Biochemist: The target is an AbiEi family antitoxin domain-containing protein from a type IV toxin-antitoxin system of Holophagaceae.

Its sequence is: MVTQVIALMRERGVLRPMDLDQFGLPPGCLAQMYRRGLLERSGRGLYTLADGEWTEHHTLLEASRRVPNGIIGLLSALRFHELTLEMPHEVWMLVSRKARHPGVDYPVLRVFRCEPERLATGVIHPVIEGTPVPVTDVPRTVADCFKHRRQVGLDVAVQALKEALQRRLSTPADLAEAARQGRVWNLMRPYMEAIL

The starting design, an 84-residue minibinder, is: LEEELRELINSKDFRNRRFKSLLRKMGILPASSGVYRDIKILVKKYKVDADEFIEFVKKNKGIREDKELLKKFSKLMEEVIREQ

Modelled complex:
């Protein structure tokens, strides 16, 4: 029982009591394992390994699960793409302007509103601990950071632009197009021309 | 407590529950278990020096809020990452 649950957790990252039905496991075993210190509770009846081999992106996965229509963006996406040495202490998420505010106590979120039609463009789904997580791609992330430069820091956005170009993680054309779509091309253009 | 934390950080058996217990005994008091797990993940991933982390814990004794601790810890991690 315990060994089987641990194996499932390593494969799937999280389990709910109802997920155990298809494997013939007792519904109360997750709560029992939690009381024994083998599992942690992620709220809303979600359980994870207490001592799993989690990646540094584990908190992004948790945030995506709590806000399934949100997209990891801005400083959190910069960190994910290794385009900054800044360490965000909140998970920065893009959420539809029309969506209700996420009622999430942990992870600590920093929510940015965008137009609903912008939630699909420039979004990738990297697999984090077995689960696809929506994250803005490199050109979208850089453009968004210029748009939200008051919160991100203009110096952080400019450095990210420089890193993306120098390490060939994006192209000038893709960055320019993302900046036009985000209405920040006039702002970003002189920095890109100076770097090139 | 410092010695126990040093031994824990350097051990193969770096458990979330024991880490949380030691930090709470040393005055780090946020309520969410996820905070301790996320801190442990980064301490382990970046191999944060145990004495440096112990000084961080001592400096922040009495913190009760998840966000406040995470903000302070992020500053530590920025310094650690720059050195690597």
């Amino acid at each position: 029982m315990v060994t089987q649950v641990i194996a499932l957790m390593r494969e799937r990252g999280v389990l709910r009591p109802m997920d155990l039905d298809q494997f013939g496991l007792p519904p109360g075993c997750l709560a029992q394992m939690y009381r024994r210190g083998l599992l942690e509770r992620s709220g809303r009846g979600l359980y994870t390994l207490a001592d799993g081999e989690w990646t540094e992106h584990h908190t992004l996965l948790e945030a995506s699960r709590r806000v399934p229509n949100g997209i990891i963006g801005l400083l959190s996406a910069l960190r994910f793409h290794e385009l900054t040495l800044e360490m965000p202490h909140e998970v920065w998420m893009l959420v539809s302007r029309k969506a209700r505010h996420p009622g999430v106590d942990y992870p600590v979120l920093r929510v940015f509103r965008c137009e609903p039609e912008r939630l699909a463009t420039g979004v990738i789904h990297p697999v984090i601990e077995g689960t696809p997580v929506p994250v803005t791609d490199v050109p979208r992330t850089v453009a968004d950071c210029f748009k939200h430069r008051r919160q991100v820091g203009l110096d952080v956005a400019v450095q990210a632009l420089k890193e993306a170009l120098q390490r060939r993680l994006s192209t000038p054309a893709d960055l320019a197009e993302a900046a036009r779509q985000g209405r920040v091309w006039n702002l970003m253009r002189p920095y890109m021309e100076a770097i090139l | 407590l410092e010695e126990e934390l040093r031994e824990l950080i350097n051990s193969k058996d770096f458990r979330n529950r024991r880490f949380k217990s030691l930090l709470r005994k040393m005055g780090i008091l946020p309520a969410s278990s996820g905070v301790y797990r996320d801190i442990k993940i980064l301490v382990k991933k970046y191999k944060v020096d145990a004495d440096e982390f112990i000084e961080f814990v001592k400096k922040n004794k009495g913190i009760r809020e998840d966000k406040e601790l995470l903000k302070k810890f992020s500053k530590l991690m920025e310094e650690v990452i720059r050195e690597q």

Where does it sit?

Structural biologist: Mainly through helices 3 and 5, it covers target residues Trp54, His58, Met87 and Tyr106, alongside the acidic Asp51, Glu56, Glu86 and Glu90. All structures and binding outcomes here are computed rather than measured.

Biochemist: Can you tell me whether I41L with K44G improves affinity?

Structural biologist: No, predicted affinity drops. In helix 3, Leu41 keeps isoleucine's contact with target Trp54 but misses His58, and Gly44 loses the salt bridge to target Glu53. Glycine may also weaken the helix, but either substitution could be responsible.

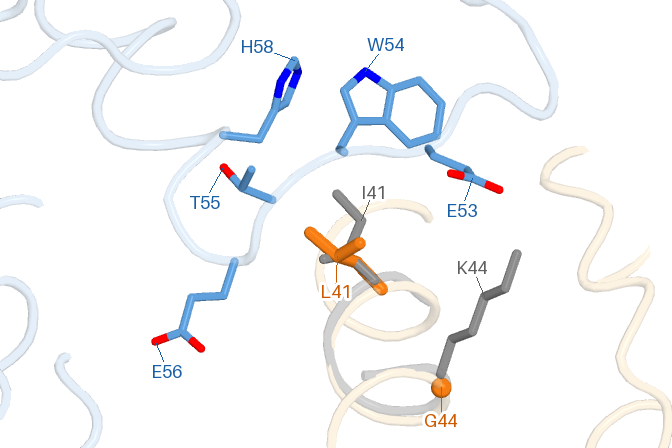
I41L and K44G near target Glu53, Trp54 and His58, with old side chains gray, new ones orange and target residues blue. Each close-up shows one of several predicted models, with close polar atoms joined by dashes; the text goes by what most predictions agree on, which may be fewer bonds.

Biochemist: Is the R37E variant worth pursuing for binding?

Structural biologist: No, it is predicted to bind far worse. Arg37 in helix 3 lies against target Trp54 and His58, while the variant cannot be placed reliably. Repulsion from nearby target Glu62 is a plausible cause.

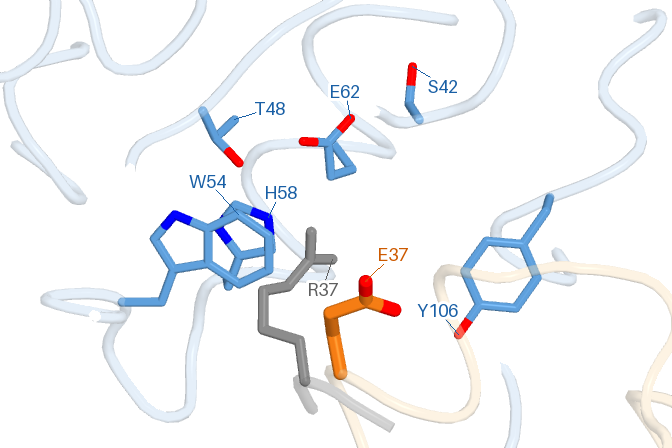
R37E near target Trp54, His58 and Glu62.

Biochemist: Is it correct that Y46N outperforms the best design so far?

Structural biologist: No, it underperforms in the predictions. Tyr46 in helix 3 hydrogen-bonds to target Glu56 and Arg79. Asparagine makes no lasting contact, probably because it is too short.

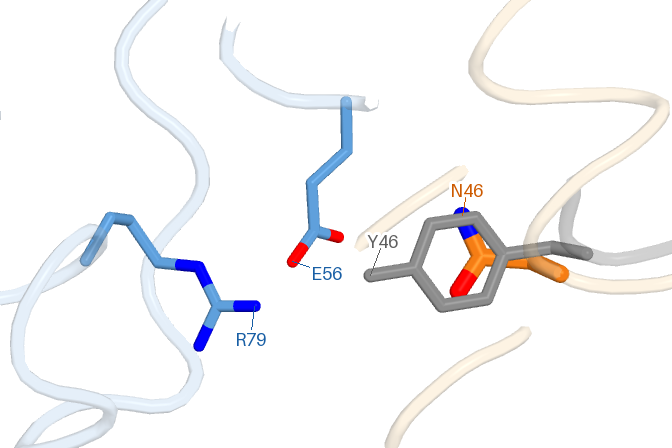
Y46N near target Glu56 and Arg79.

Biochemist: Would a variant with R17N and R37Y lose grip?

Structural biologist: Yes, its modelled grip loosens greatly. In helix 2, Asn17 gives up a hydrogen bond to target Tyr34's backbone and contact with Gly37, merely grazing Glu40. Binder Tyr37 keeps target Trp54 and trades His58 for Glu40 and Ser42. Removing two positive charges may suit this acidic region poorly.

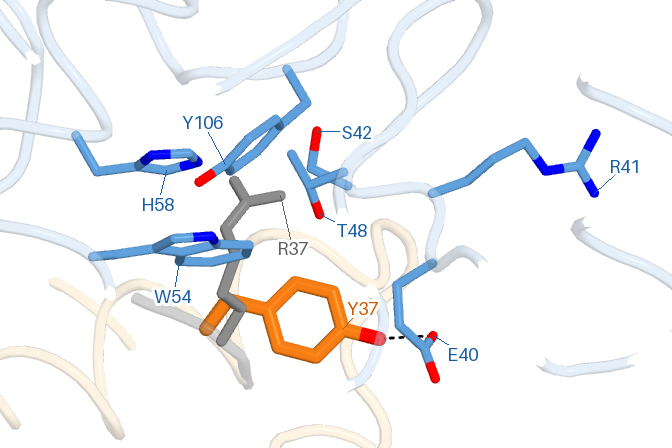
R37Y near target Glu40, Ser42 and Trp54.

Biochemist: Does Y46L improve affinity?

Structural biologist: No, computed affinity drops sharply. Leucine cannot make tyrosine's hydrogen bonds to target Glu56 and Arg79, and the binder also loses bonds to target Glu53 and the Met87 backbone. Hydrophobic bulk alone seems insufficient here.

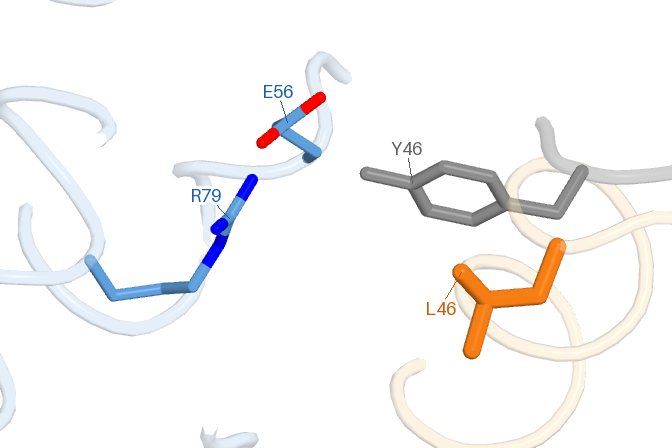
Y46L near target Glu56 and Arg79.

Biochemist: Is Y46H with K67R worth pursuing?

Structural biologist: Not for binding, which is predicted to be about unchanged. Arg67 in helix 5 preserves lysine's salt bridge to target Glu90 and packing against Val108. Binder His46 only brushes target Glu56, so the contacts don't explain why losing tyrosine's hydrogen bonds is tolerated.

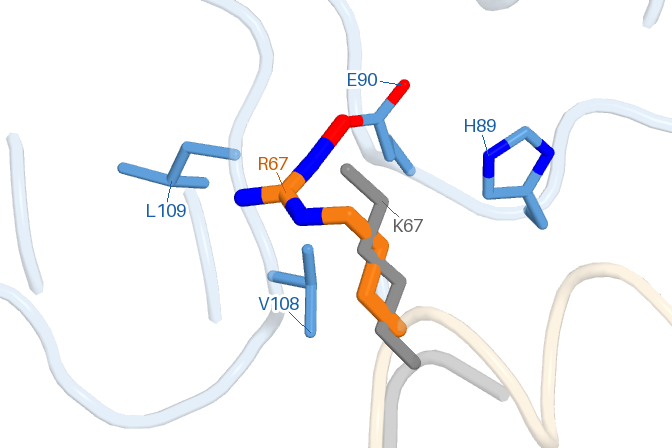
K67R near target Glu90 and Val108.

Biochemist: Is it fair to say R15E with L42F outperforms the best design so far?

Structural biologist: No, it is expected to underperform. The binder's loop residue 15 loses contact with target Asp51, perhaps through charge repulsion. Phe42 in helix 3 keeps target Met87 and adds Glu56, but binder Met77 loses its own contact with that methionine, possibly through crowding.

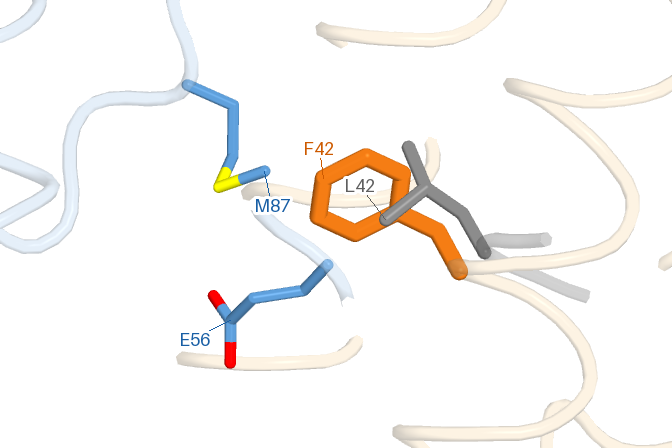
L42F near target Glu56 and Met87.

Biochemist: Would D38T with L70R loosen the grip?

Structural biologist: Yes, the predicted grip is far weaker, with no dependable binding arrangement. Asp38 in helix 3 hydrogen-bonds to target Thr59 and Tyr106, while Leu70 in helix 5 skims target His89, Tyr106 and Val108. Threonine suits helices poorly and arginine brings charge to a largely nonpolar patch, so either might be responsible.

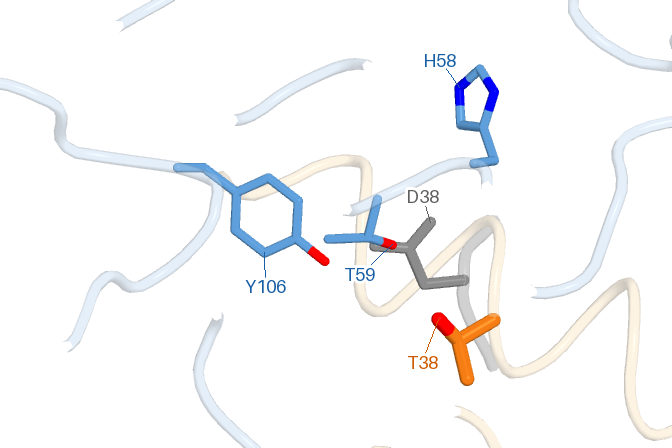
D38T laid onto the earlier design's pose, near target Thr59 and Tyr106.

Biochemist: Can you say whether K40D with E78K improves affinity?

Structural biologist: Predicted affinity falls steeply, and the binder's placement becomes uncertain. In helix 3, Lys40 pairs with target Asp51, which aspartate would likely repel. In helix 5, Glu78 sits near target Glu86, so lysine looks attractive, but that glutamate also hydrogen-bonds to target Met87's backbone.

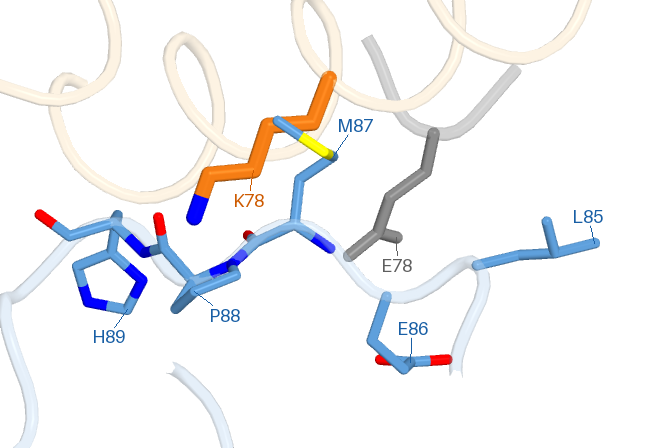
E78K laid onto the earlier design's pose, near target Glu86 and Met87.

Biochemist: Is R37H with K71L worth taking further?

Structural biologist: No, modelled binding is far worse. Binder His37 meets target Glu40, Ser42 and Trp54 but misses His58. Leu71 in helix 5 still touches target His89, although binder Ser74 loses that contact and its hydrogen bond to target Met87. Arginine's reach and charge may again be missed.

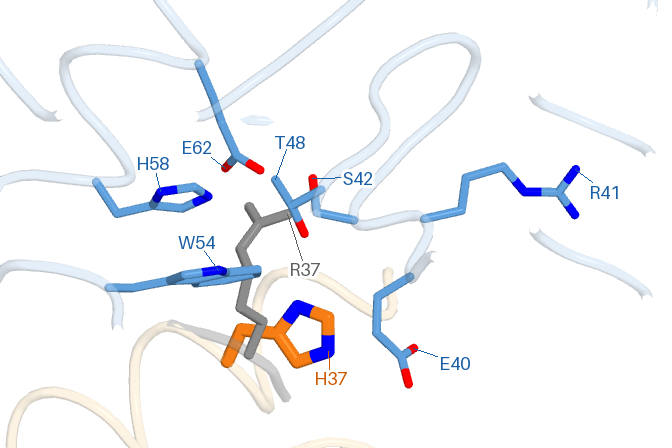
R37H near target Glu40, Ser42, Trp54 and His58.

Biochemist: Does D38E with Y46W outperform the best design so far?

Structural biologist: No, predicted performance is on par, so the starting design stays. Binder Glu38 retains the hydrogen bonds to target Thr59 and Tyr106. Binder Trp46 bonds to target Glu56, though not Arg79. Together with histidine, this suggests position 46 accepts aromatic rings bearing a polar group.

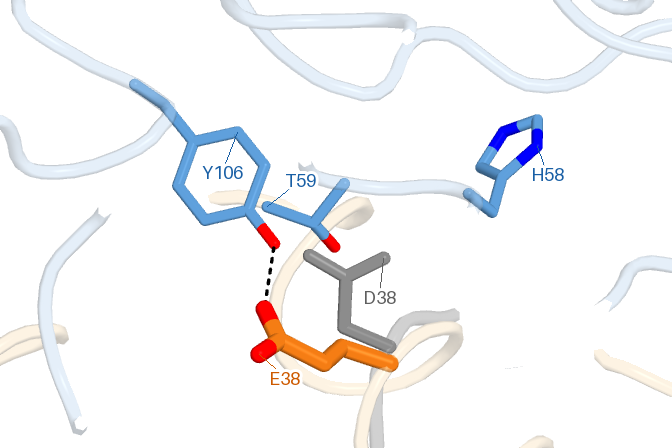
D38E near target Thr59 and Tyr106.

Biochemist: If V35M were made, would it lose grip?

Structural biologist: Yes, its grip is expected to loosen. Both side chains rest on target Tyr106 from helix 3, but the binder loses bonds elsewhere, to target Glu53 and Ala50's backbone. The larger residue may shift how it sits.

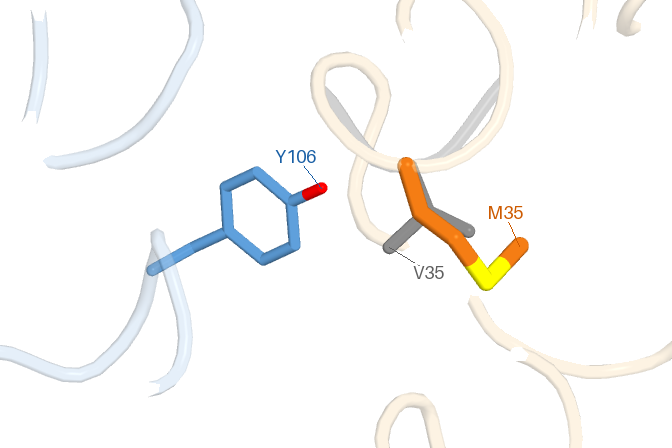
V35M near target Tyr106.

Biochemist: Does D38Q with E83S improve affinity?

Structural biologist: Yes, predicted affinity improves, and both substitutions carry forward. Binder Gln38 lies against target Thr59, giving up aspartate's hydrogen bonds. Binder Arg37 loses target His58 but gains a salt bridge to Glu40. Position 83 in helix 5 has no stable contact either way. Shedding negative charge may help, but neither substitution can be credited alone.

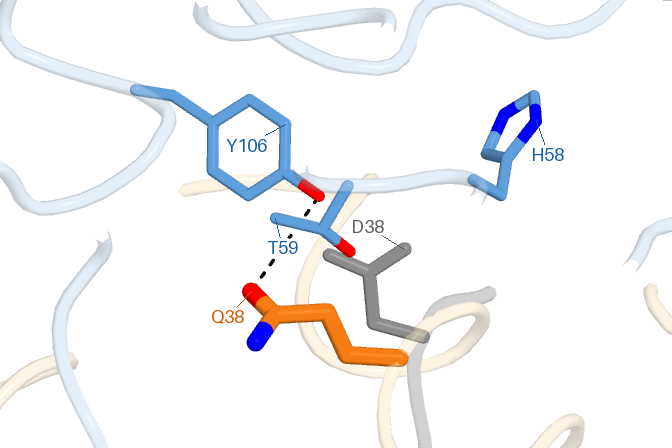
D38Q near target His58, Thr59 and Tyr106.

Biochemist: On that background, is K40F worth pursuing?

Structural biologist: Yes, it is predicted to bind better and becomes the best design so far. Binder Lys40 by now only grazes target Trp54, whereas phenylalanine packs against it, plausibly a favorable meeting of aromatic rings. Binder Arg17 also gains contacts with target Gly37, Ala50 and Asp51.

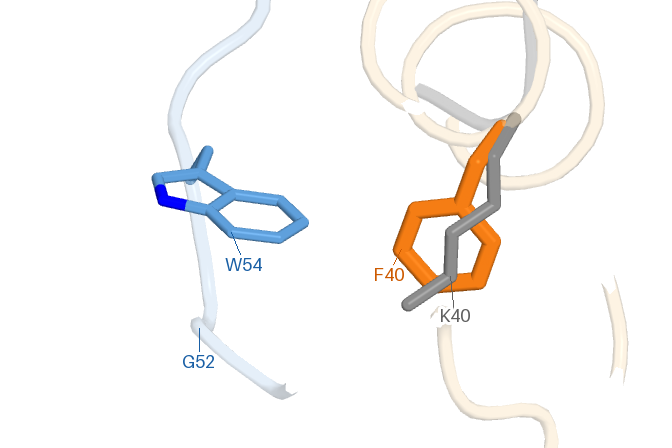
K40F near target Gly52 and Trp54.

Biochemist: Is it correct that adding R15A and L70Y outperforms that design?

Structural biologist: No, the variant is predicted to underperform. Binder Ala15 scarcely reaches target Asp51. Binder Tyr70 engages target His89 more fully than leucine does, but binder Val35, Arg37 and Ser74 lose interactions with target Tyr106, His58 and Met87, respectively. The larger ring may displace its neighbors.

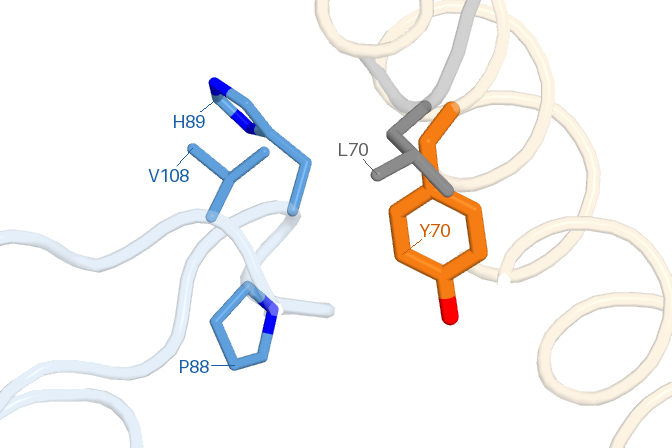
L70Y near target His89 and Val108.

Biochemist: Would V35L with F40R lose grip?

Structural biologist: Yes, the computed grip loosens greatly. Binder Leu35 still meets target Tyr106, while binder Arg40 exchanges packing on target Trp54 for a salt bridge to Glu53. Binder Asn16 loses interactions with target Ala50, Asp51 and Trp54. The added charge pairing apparently cannot compensate.

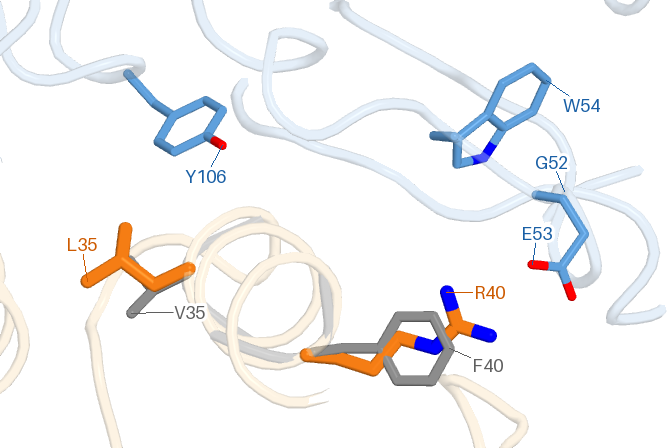
F40R and V35L near target Glu53, Trp54 and Tyr106.

Biochemist: Which design is best overall?

Structural biologist: The one carrying D38Q, K40F and E83S, predicted to bind far better than the start, with a confidently modelled interface.

Its sequence is: LEEELRELINSKDFRNRRFKSLLRKMGILPASSGVYRQIFILVKKYKVDADEFIEFVKKNKGIREDKELLKKFSKLMEEVIRSQ

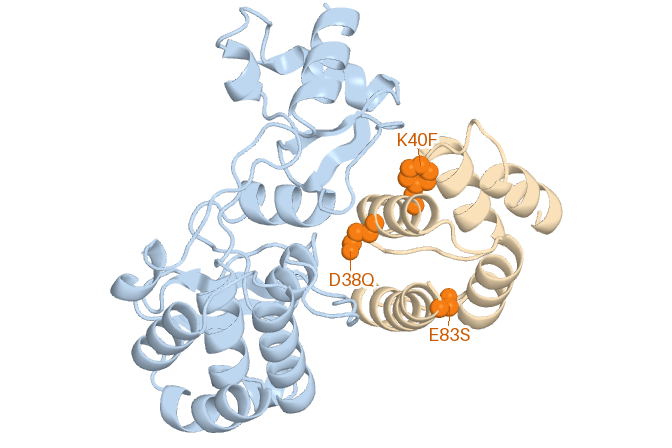
The final complex, with the target pale blue, the binder pale orange and the D38Q, K40F and E83S side chains as orange spheres.

Biochemist: What does this target want from a binder?

Structural biologist: The predictions favor Phe40 and Ile41 in helix 3 against target Trp54, with binder Arg37 reaching target Glu40 and Glu62. They favor compact Val35 against target Tyr106, Gln38 against target Thr59, though its benefit is not isolated, and a polar aromatic at position 46 facing target Glu56. Binder Leu42, Met77 and Ile81 provide a hydrophobic surface for target Met87, whose backbone bonds to binder Ser74 and Glu78. Basic residues at binder positions 67 and 82 pair with target Glu90 and Glu86.

They argue against glutamate at binder position 37, asparagine or leucine at 46, and methionine at 35. Less certainly, because the substitutions come in pairs, they also discourage rings at 37, charged replacements at 40, larger residues at 70 and losing the binder's Arg15.